# A helical minibinder for a Marasmiaceae GST N-terminal domain-containing protein

A tryptophan, surrounded by other nonpolar side chains, marked the binding site on the target, a GST N-terminal domain-containing protein from Marasmiaceae. All structures and binding effects described here were computed, not measured, and however plausible, they remain predictions.

Target sequence: MITLYDLGPCRLPGVQGFSANVRKIIYTLKYKGIPFTISLVDWEQLEPTAKSIGAPPTTTKPDGSPKYTVPFLYDATTGRSVSDSFDIAEYLETAYPDTPSIFPPGTRALQAAFCDAIIQKLTTIIPVIWPPMRNLATPEVKESFERVYGEVIAKLPTLSEEEAEEIWKKGQQGFNELAKGYNEGDLFVMGDSPVFADFALSGLLWECMVAFGRDSEEWKRMASWMGGRMGRLMEEMDKYN

Starting binder, 77 residues: RAERRRERLARIVASFVRYYVELKRKRSGDDDDDDETKEKFTDEAVIYAYLFFAFFGDGSSGYSPDEFKELIEEHLR

Folding the sequences together gives this model.
Amino acid sequence: MITLYDLGPCRLPGVQGFSANVRKIIYTLKYKGIPFTISLVDWEQLEPTAKSIGAPPTTTKPDGSPKYTVPFLYDATTGRSVSDSFDIAEYLETAYPDTPSIFPPGTRALQAAFCDAIIQKLTTIIPVIWPPMRNLATPEVKESFERVYGEVIAKLPTLSEEEAEEIWKKGQQGFNELAKGYNEGDLFVMGDSPVFADFALSGLLWECMVAFGRDSEEWKRMASWMGGRMGRLMEEMDKYN
Amino acid sequence: RAERRRERLARIVASFVRYYVELKRKRSGDDDDDDETKEKFTDEAVIYAYLFFAFFGDGSSGYSPDEFKELIEEHLR
């Protein structure tokens, strides 16, 4: 049995955790048909929990000490603890070879580069995503975030409507440019079957969709990007919920 | 591996910072080229990125805002 660790609880009914990076692995596990459970941590319990199960650090803090992030998982079948969404996806590919592949031969570096491109395009719209995103946590978990980050939150400026509109347009432009690399009519970056890069995109889009609300004007706007591919992709991902 | 992840994060955030600063400078009027105004908008962008990635339990968590800004600044030059 795999235990996947996520930040939460999420305040939305039927949703356990809210990390976009963990959602990439939720989609991967469900696509592969691998059973798993979710264990929730807040920002204060993340590091002690990772250490308690032997999950590796993903980078270092400024003082050189190890730094821990979500997702991380424990696989009781293999006794392995793995961190980082890309490393976890590769672990699952290797440890569960009889499951549908998400890394066709020779695509690892290309998928890593595409994942970086996706994140880079998404960062353009951070100032418009952040306000609704911060409200995904339950009140108690939100207070934990505010204990750690509240002084920083207070420093954020207010955007004008005109600034927000420019940001929205730039975000759309960036993703529409990315879409030019797809074959016409393909839902997934490599054709008719998803690869990890599609789950990476889907995890980030899931965050936007649930943060704005699926029926919101903001999500309807984003869903139209890439010639409607964003909306169609997230409708396809519903079968993995 | 840790070094590659920090470098990747820094490059991505630096790209956003450059965009945000340019957007804000364009709207700030004739005196938009001074170092104080550029530093203000840099700080705003860094804070946005800091909170965004920290909310996911990702690479900015465990840094102070000044430490995170320092990580990014080598990629802004």
């Amino acid at each position: 049995m795999i235990t996947l660790y996520d930040l939460g609880p999420c305040r939305l009914p039927g949703v356990q955790g809210f990390s976009a990076n963990v959602r990439k692995i939720i989609y991967t596990l469900k696509y592969k048909g691998i059973p798993f459970t979710i264990s929730l941590v807040d920002w204060e319990q993340l590091e002690p929990t990772a250490k308690s199960i032997g999950a590796p650090p993903t980078t270092t803090k400024p003082d050189g000490s190890p730094k821990y992030t979500v997702p991380f998982l424990y696989d009781a079948t293999t006794g392995r603890s793995v961190s980082d969404s890309f490393d976890i996806a590769e672990y699952l590919e290797t440890a569960y070879p009889d499951t549908p592949s998400i890394f066709p031969p020779g695509t690892r570096a290309l998928q890593a580069a595409f994942c970086d491109a996706i994140i880079q395009k998404l960062t353009t719209i951070i100032p418009v995503i952040w306000p609704p995103m911060r409200n995904l946590a339950t009140p108690e978990v939100k207070e934990s975030f505010e204990r750690v980050y509240g002084e920083v939150i207070a420093k954020l400026p207010t955007l004008s409507e005109e600034e927000a509109e420019e940001i929205w347009k730039k975000g759309q432009q960036g993703f529409n440019e990315l879409a030019k690399g797809y074959n016409e009519g393909d839902l997934f970056v490599m054709g008719d079957s998803p690869v990890f890069a599609d789950f990476a995109l889907s995890g980030l889009l899931w965050e936007c969709m649930v943060a704005f609300g699926r029926d919101s004007e903001e999500w309807k706007r984003m869903a139209s990007w890439m010639g409607g591919r964003m909306g169609r992709l997230m409708e396809e991902m519903d079968k993995y919920n | 591996r840790a070094e590659r992840r920090r470098e990747r994060l820094a490059r991505i955030v630096a790209s956003f910072v450059r965009y945000y600063v340019e957007l804000k400078r364009k709207r700030s009027g004739d005196d938009d080229d001074d170092d104080e105004t550029k530093e203000k908008f840099t700080d705003e962008a860094v804070i946005y990125a800091y909170l965004f990635f920290a909310f996911f339990g990702d690479g900015s968590s465990g840094y102070s805002p000044d430490e995170f800004k320092e990580l990014i600044e080598e990629h802004l030059r």

The binder's second helix laid Leu51 and Phe55 against that tryptophan, target Trp130. Its first helix ran from target Asp84 and Asp87 to another acidic patch around target Glu163. Each step made substitutions in the incumbent, the best design so far. Substituted residues are always the binder's, and the partners they touched are the target's.

## Step 1: K24M + Y48W

Lys24, in the first helix, formed a salt bridge with Glu163. Tyr48, in the second, lay against Ile126, Pro127, Leu156 and Pro157 and hydrogen-bonded to the Pro157 backbone. Computed binding hardly moved, so the starting design stayed. Met24 still touched Glu163, and Trp48 reached Trp130 and Pro131. Wider packing may have offset the lost polar bonds.

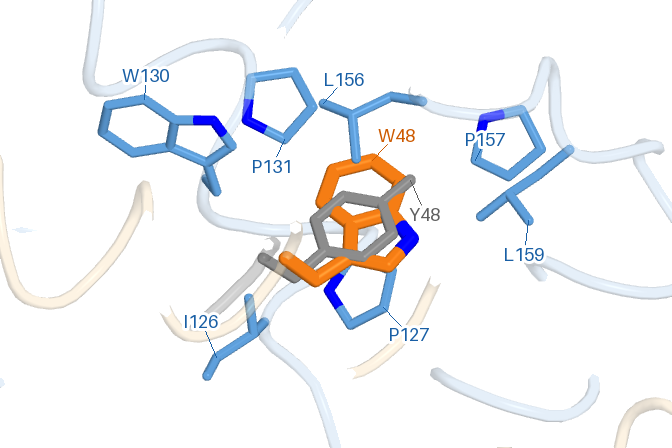
Y48W near target Pro127, Trp130 and Pro157, with the old side chain gray, the new one orange and target residues blue. Each close-up shows one of several predicted models, with close polar atoms joined by dashes; the text counts only contacts that most of the models share.

## Step 2: R5Q + I47V + D58P

Arg5, in the first helix, paired with Asp84 and Asp87. Ile47, in the second, touched Val152, Lys155 and Leu156, and loop residue Asp58 hydrogen-bonded to Asn21. The modelled interface held level, and nothing was kept. Gln5 and Pro58 only grazed the target and Val47 lost Lys155, suggesting that the original contacts were dispensable.

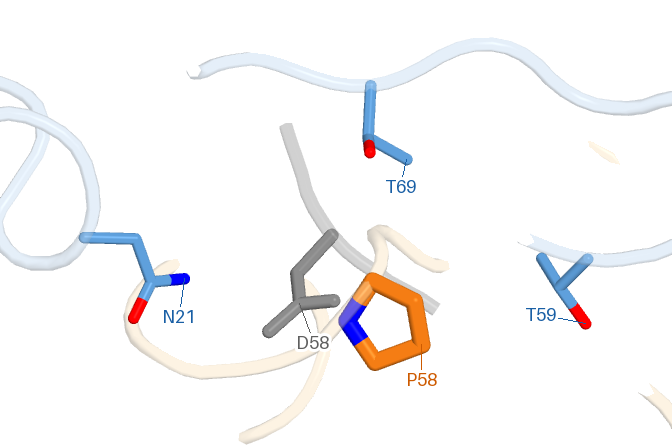
D58P beside target Asn21, Thr59 and Thr69.

## Step 3: R1L + R5N + D58Y

The terminal Arg1 shared Asp87 with Arg5, while Asp58 bonded to Asn21. Replacing them left computed binding about the same. Leu1 and Asn5 found no lasting partners, and Tyr58 merely brushed the surface. The salt bridges at this end again seemed to add little.

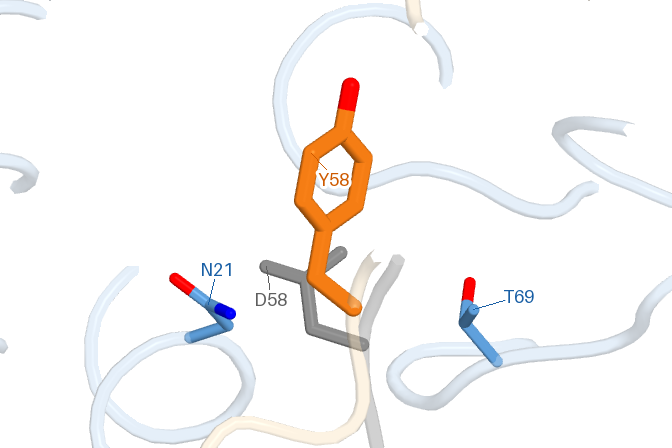
D58Y beside target Asn21 and Thr69.

## Step 4: R5K + F56Q

Besides its salt bridges, Arg5 bonded to the Thr58 backbone. Phe56, ending the second helix, rested against Ala20, Met133 and Glu207, its backbone bonded to Ser19. The modelled interface improved, and this design became the incumbent.

Lys5 retained only the Asp84 salt bridge. Gln56 kept the Ser19 bond and added hydrogen bonds to Glu207 and the Ala20 backbone, while binder Asp58 lost its bond to Asn21. An amide probably suited these polar groups better than a phenyl ring, although neither substitution was tested alone.

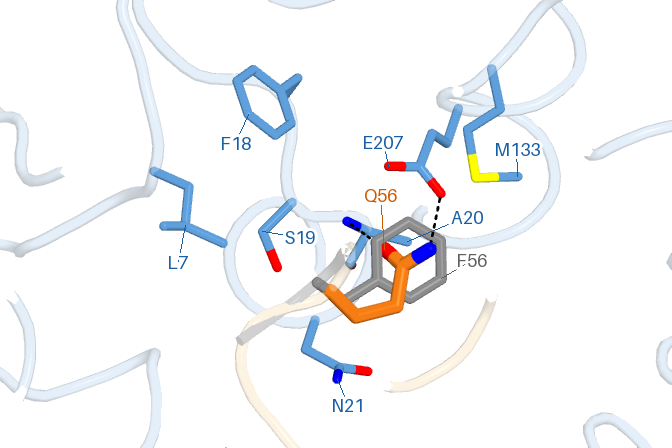
F56Q among target Ser19, Ala20, Met133 and Glu207.

## Step 5: K5R + Y19F + R27L

Along the first helix, Lys5 paired with Asp84, Tyr19 touched Thr124 and Lys170, and Arg27 lay across Glu162 and Glu163 while pairing with Glu166. Computed binding stayed level, and the incumbent stood. Arg5 kept Asp84, Phe19 added Ile167, and Leu27 gave up the salt bridge. Small gains and losses may have cancelled.

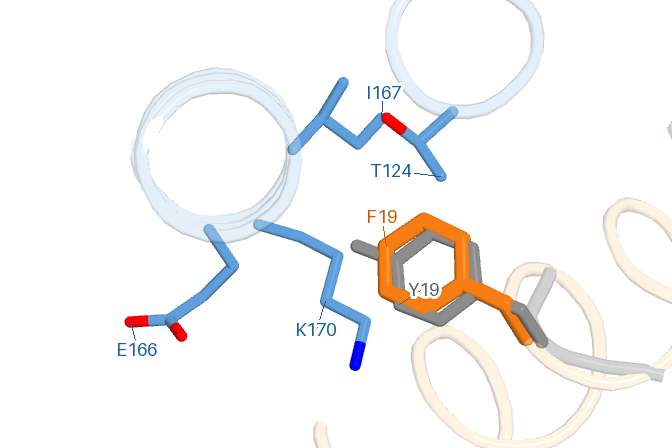
Y19F near target Thr124, Ile167 and Lys170.

## Step 6: R27L + S61V + P65F

Arg27 faced the glutamate patch, loop residue Ser61 bonded through its backbone to Lys67, and Pro65, in the third helix, touched Val152. Computed binding went up, and all three substitutions were carried forward.

Leu27 lay on Glu162 and Glu163 without the Glu166 salt bridge, while Val61 and Phe65 kept their predecessors' partners. Elsewhere, binder Arg6 gained a bond to the Thr60 backbone and binder Ile12 reached Thr123, though some other packing was lost. These contacts did not explain the gain or single out a substitution.

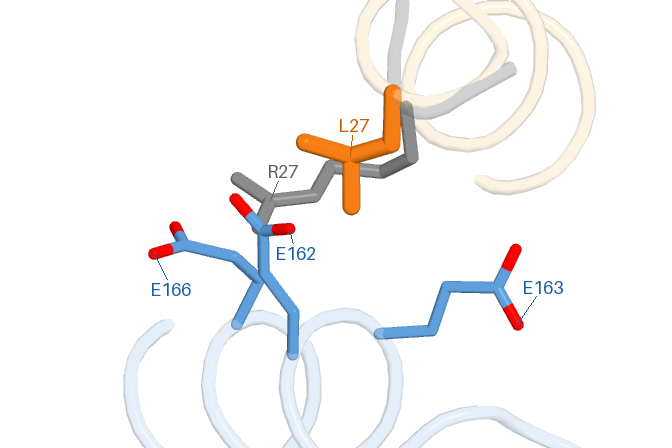
R27L facing target Glu162, Glu163 and Glu166.

## Step 7: F53W + F65M

Phe53, in the second helix, touched Ile119 and Thr123, and Phe65 touched Val152. With no real change in the modelled interface, the incumbent remained. Trp53 kept only Ile119, and Met65 still met Val152, so position 65 apparently did not require a ring.

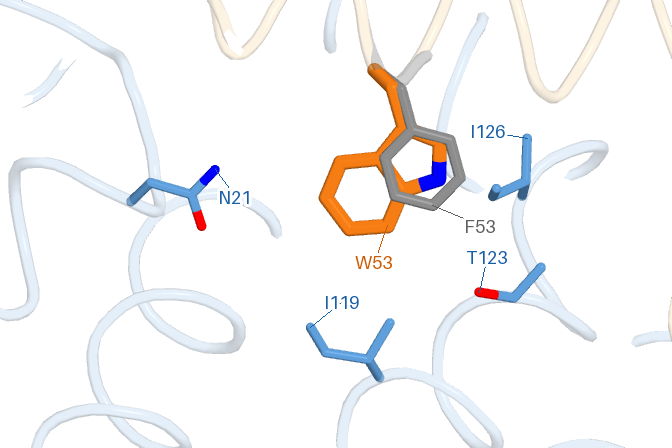
F53W near target Ile119, Thr123 and Ile126.

## Step 8: Y19F + D31S + D35E

Tyr19 now touched only Lys170, and neither Asp31 nor Asp35 had a stable partner. Computed binding was essentially unchanged. Phe19 added Thr124 and Ile167, while Ser31 and Glu35 stayed out of the interface. The tyrosine hydroxyl appeared unnecessary.

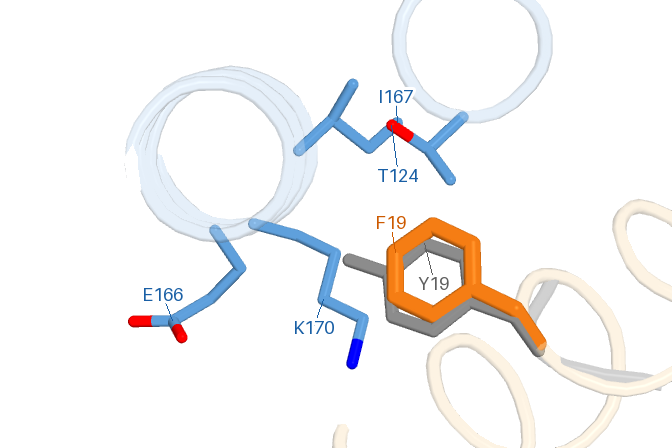
Y19F with target Thr124, Glu166, Ile167 and Lys170.

## Step 9: Y48W + A54S

Tyr48 by now touched Trp130 as well as its original partners. Ala54, on the same helix, met Tyr149 and bonded through its backbone to Trp43. The modelled interface neither improved nor deteriorated. Trp48 exchanged the Pro157 hydrogen bond for contact with Pro131, perhaps an even trade, and Ser54 reproduced the alanine's contacts.

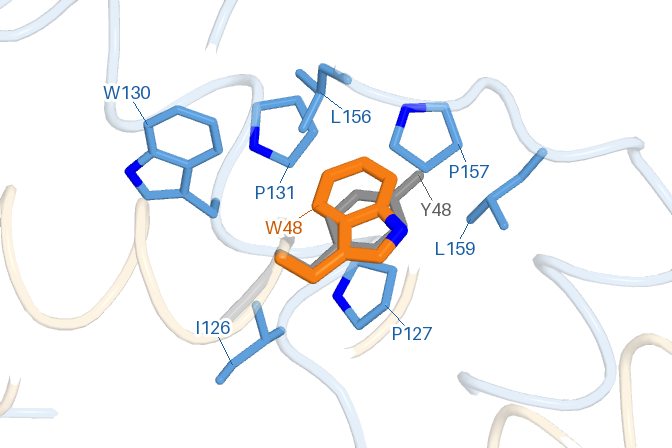
Y48W among target Trp130, Pro131 and Pro157.

## Step 10: Y48W + D58S

Tyr48 bonded to the Pro157 backbone, and Asp58 now rested on Thr69. Computed binding held steady. Trp48 again reached Pro131 at the cost of that bond, and Ser58 hydrogen-bonded to Asn21. The new bond may have been worth little more than the bonds to water it replaced.

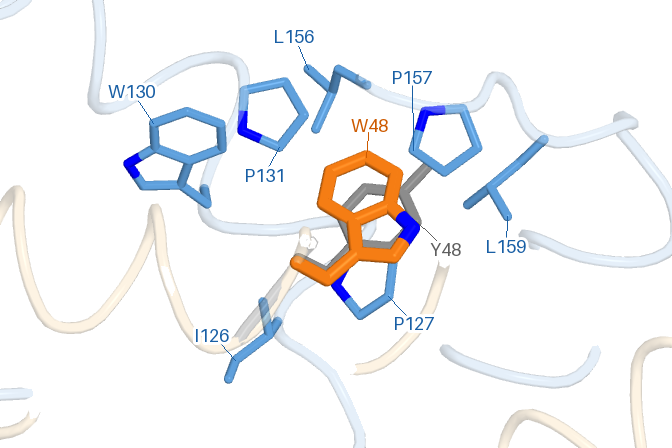
Y48W near target Ile126, Pro131 and Leu156.

## Step 11: Y19F + D58S

Tyr19 leaned on Lys170 and Asp58 on Thr69. The resulting modelled interface was on a par with the incumbent's. Phe19 picked up Thr124 and Ile167, and Ser58 bonded to Asn21, but these additions were apparently too minor to matter.

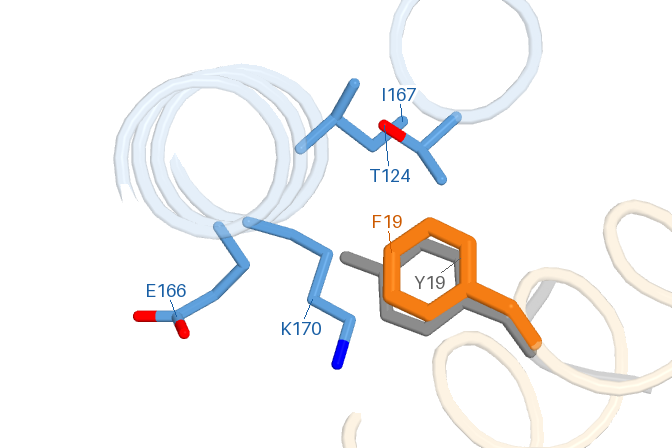
Y19F beside target Thr124, Ile167 and Lys170.

## Step 12: E44Q + Y48W

Glu44 and Tyr48, a helical turn apart, both touched Pro157. No appreciable shift in computed binding followed. Gln44 kept that contact, which presumably needed no charge, and Trp48 repeated its exchange of a hydrogen bond for packing.

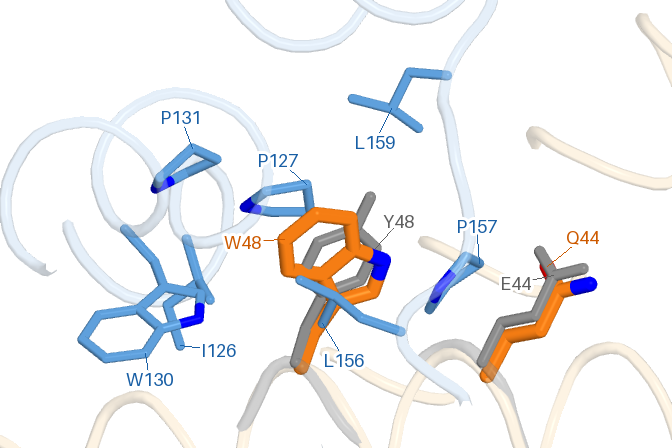
E44Q + Y48W near target Trp130, Leu156 and Pro157.

## Step 13: K24M + Y48W

The first pair returned on the newer incumbent, where Lys24 still paired with Glu163 and Tyr48 bonded to Pro157. Once more the modelled interface held level. Met24 touched Glu163 and Ile167, and Trp48 reached Pro131. Nonpolar contact seemed to replace the polar bonds without surpassing them.

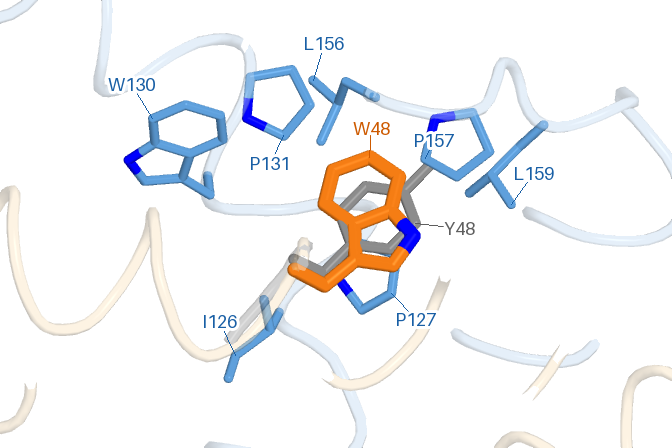
Y48W with target Pro127, Pro131 and Pro157.

## Step 14: R1S + Y48W + A54S

Arg1 paired with Asp87 but also sat near the like-charged target Arg108. Tyr48 bonded to Pro157, and Ala54 met Trp43 and Tyr149. Computed binding remained about where it was. Ser1 had no lasting contact, while Trp48 and Ser54 behaved as before. Removing an attraction and a repulsion together may have balanced out.

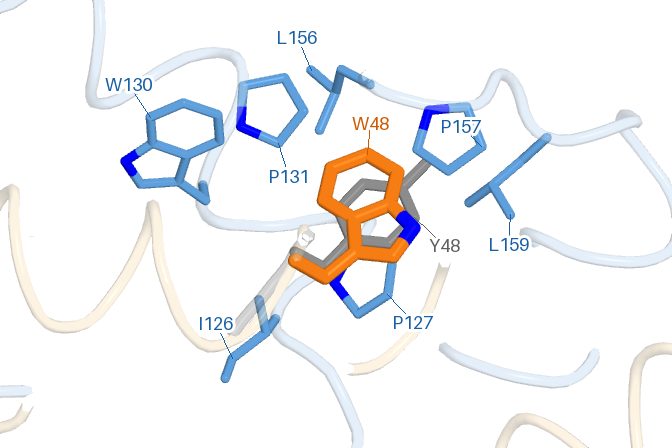
Y48W beside target Ile126, Trp130 and Leu159.

## Step 15: D58N + Y63I

In the loop after the second helix, Asp58 touched Thr69, and Tyr63 lay against Pro62 and Lys67. The substitutions made little difference to the modelled interface. Asn58 kept Thr69, and Ile63 met Lys61 and Pro62, suggesting a loop that accommodated varied side chains.

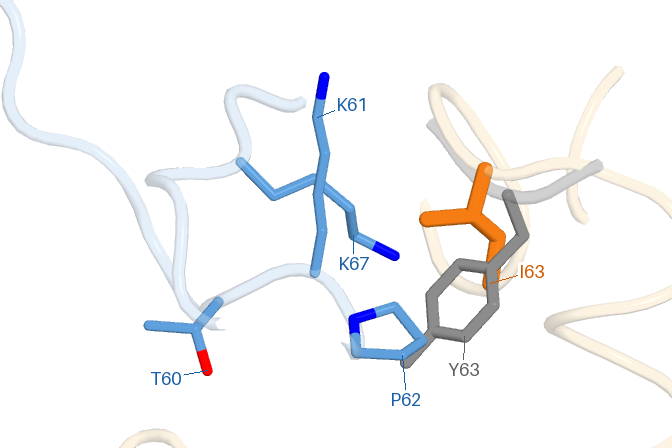
Y63I near target Lys61, Pro62 and Lys67.

## Step 16: R6H + L51I + F55N

Arg6, in the first helix, hydrogen-bonded to Thr60. Leu51 touched Trp130, Phe145, Val152 and Ile153, and Phe55 sat among Phe18, Trp43, Trp130, Met133, Arg134 and Phe145. Computed binding came out about the same. His6 bonded to Thr59, Ile51 kept only Trp130 and Ile153, and Asn55 only Trp130 and Phe145. The contacts did not explain why losing so much packing was tolerated.

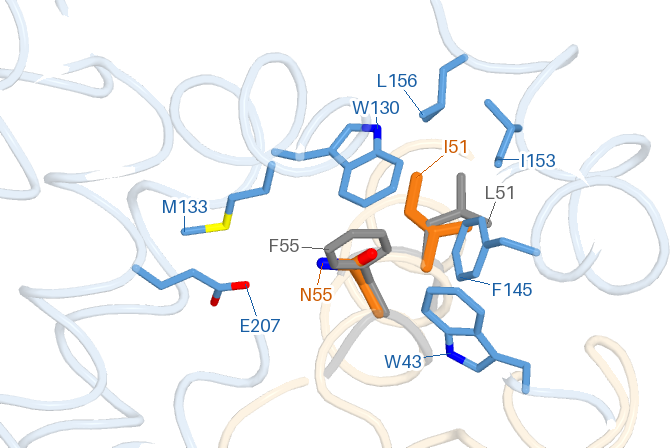
L51I + F55N among target Trp43, Trp130, Phe145 and Ile153.

## Step 17: K5R + Y48E + F53H

Lys5 paired with Asp84, Tyr48 spanned the surface between Ile126 and Pro157, and Phe53 touched Ile119 and Thr123. Overall, the modelled interface fared no differently. Glu48 kept only Pro127 and Pro157, and His53 scarcely reached the target. Arg5 regained Asp87 and the Thr58 backbone, but compensation was uncertain, since losing those contacts had seemed harmless earlier.

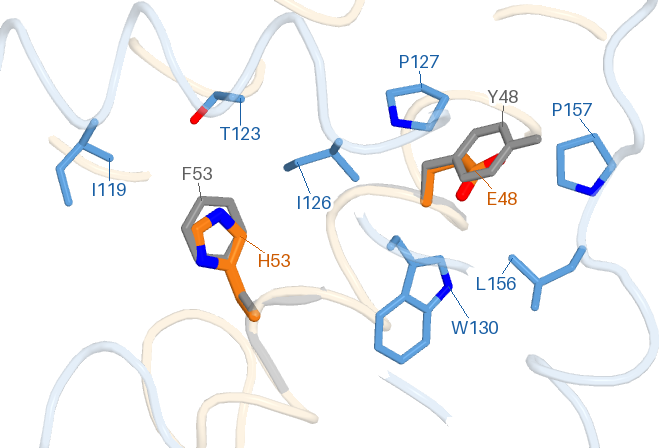
Y48E + F53H near target Ile119, Thr123, Pro127 and Pro157.

## Step 18: Y19K + E44F + I47V

Tyr19 touched Lys170, Glu44 touched Pro157, and Ile47 lay against Val152, Lys155 and Leu156. Computed binding went neither up nor down appreciably. Lys19 only grazed Thr124, while Phe44 and Val47 preserved the existing partners, so these positions appeared permissive.

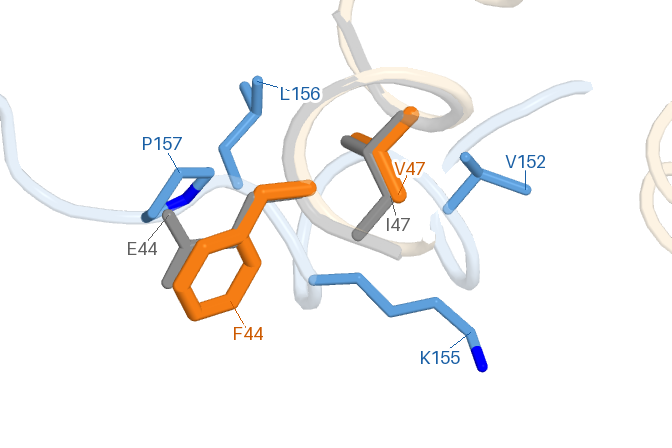
E44F + I47V beside target Val152, Lys155, Leu156 and Pro157.

## The final design and what the predictions favored

The best design overall was the incumbent from step 6, carrying R5K + R27L + F56Q + S61V + P65F. Its interface was predicted with confidence.

Final sequence: RAERKRERLARIVASFVRYYVELKRKLSGDDDDDDETKEKFTDEAVIYAYLFFAFQGDGSVGYSFDEFKELIEEHLR

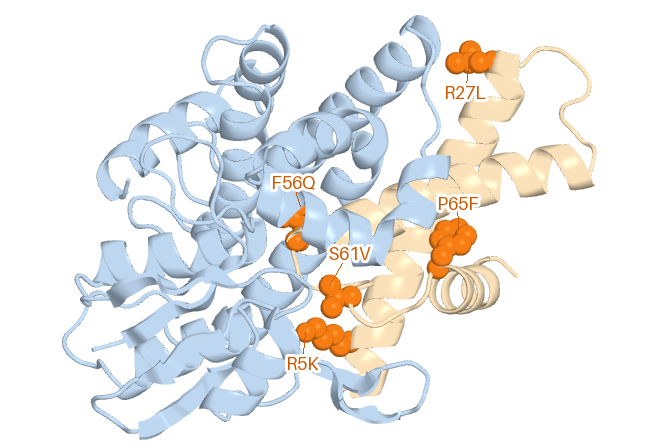
The final complex, with the target pale blue, the binder pale orange and side chains that differ from the start as orange spheres.

The predictions favored a binder with a nonpolar helical face ending in a polar residue. Binder Tyr48, Leu51, Phe52 and Phe55 surrounded target Trp130, and binder Gln56 hydrogen-bonded to target Ser19, Ala20 and Glu207. On the first helix, binder Ile12 and Phe16 covered target Thr123, while binder Lys5, Arg8 and Lys24 paired with target carboxylates.

Predicted gains came in groups: glutamine at binder position 56 with lysine at 5, and hydrophobic side chains at 27, 61 and 65. No step made computed binding clearly go down, so no side chain was ruled out, though polar replacements at 48, 53 and 55 shed packing without benefit. The predictions gave reason mainly to avoid adding contacts for their own sake: binder Trp48 and Phe19 repeatedly touched more of the target, yet no design containing them displaced the incumbent.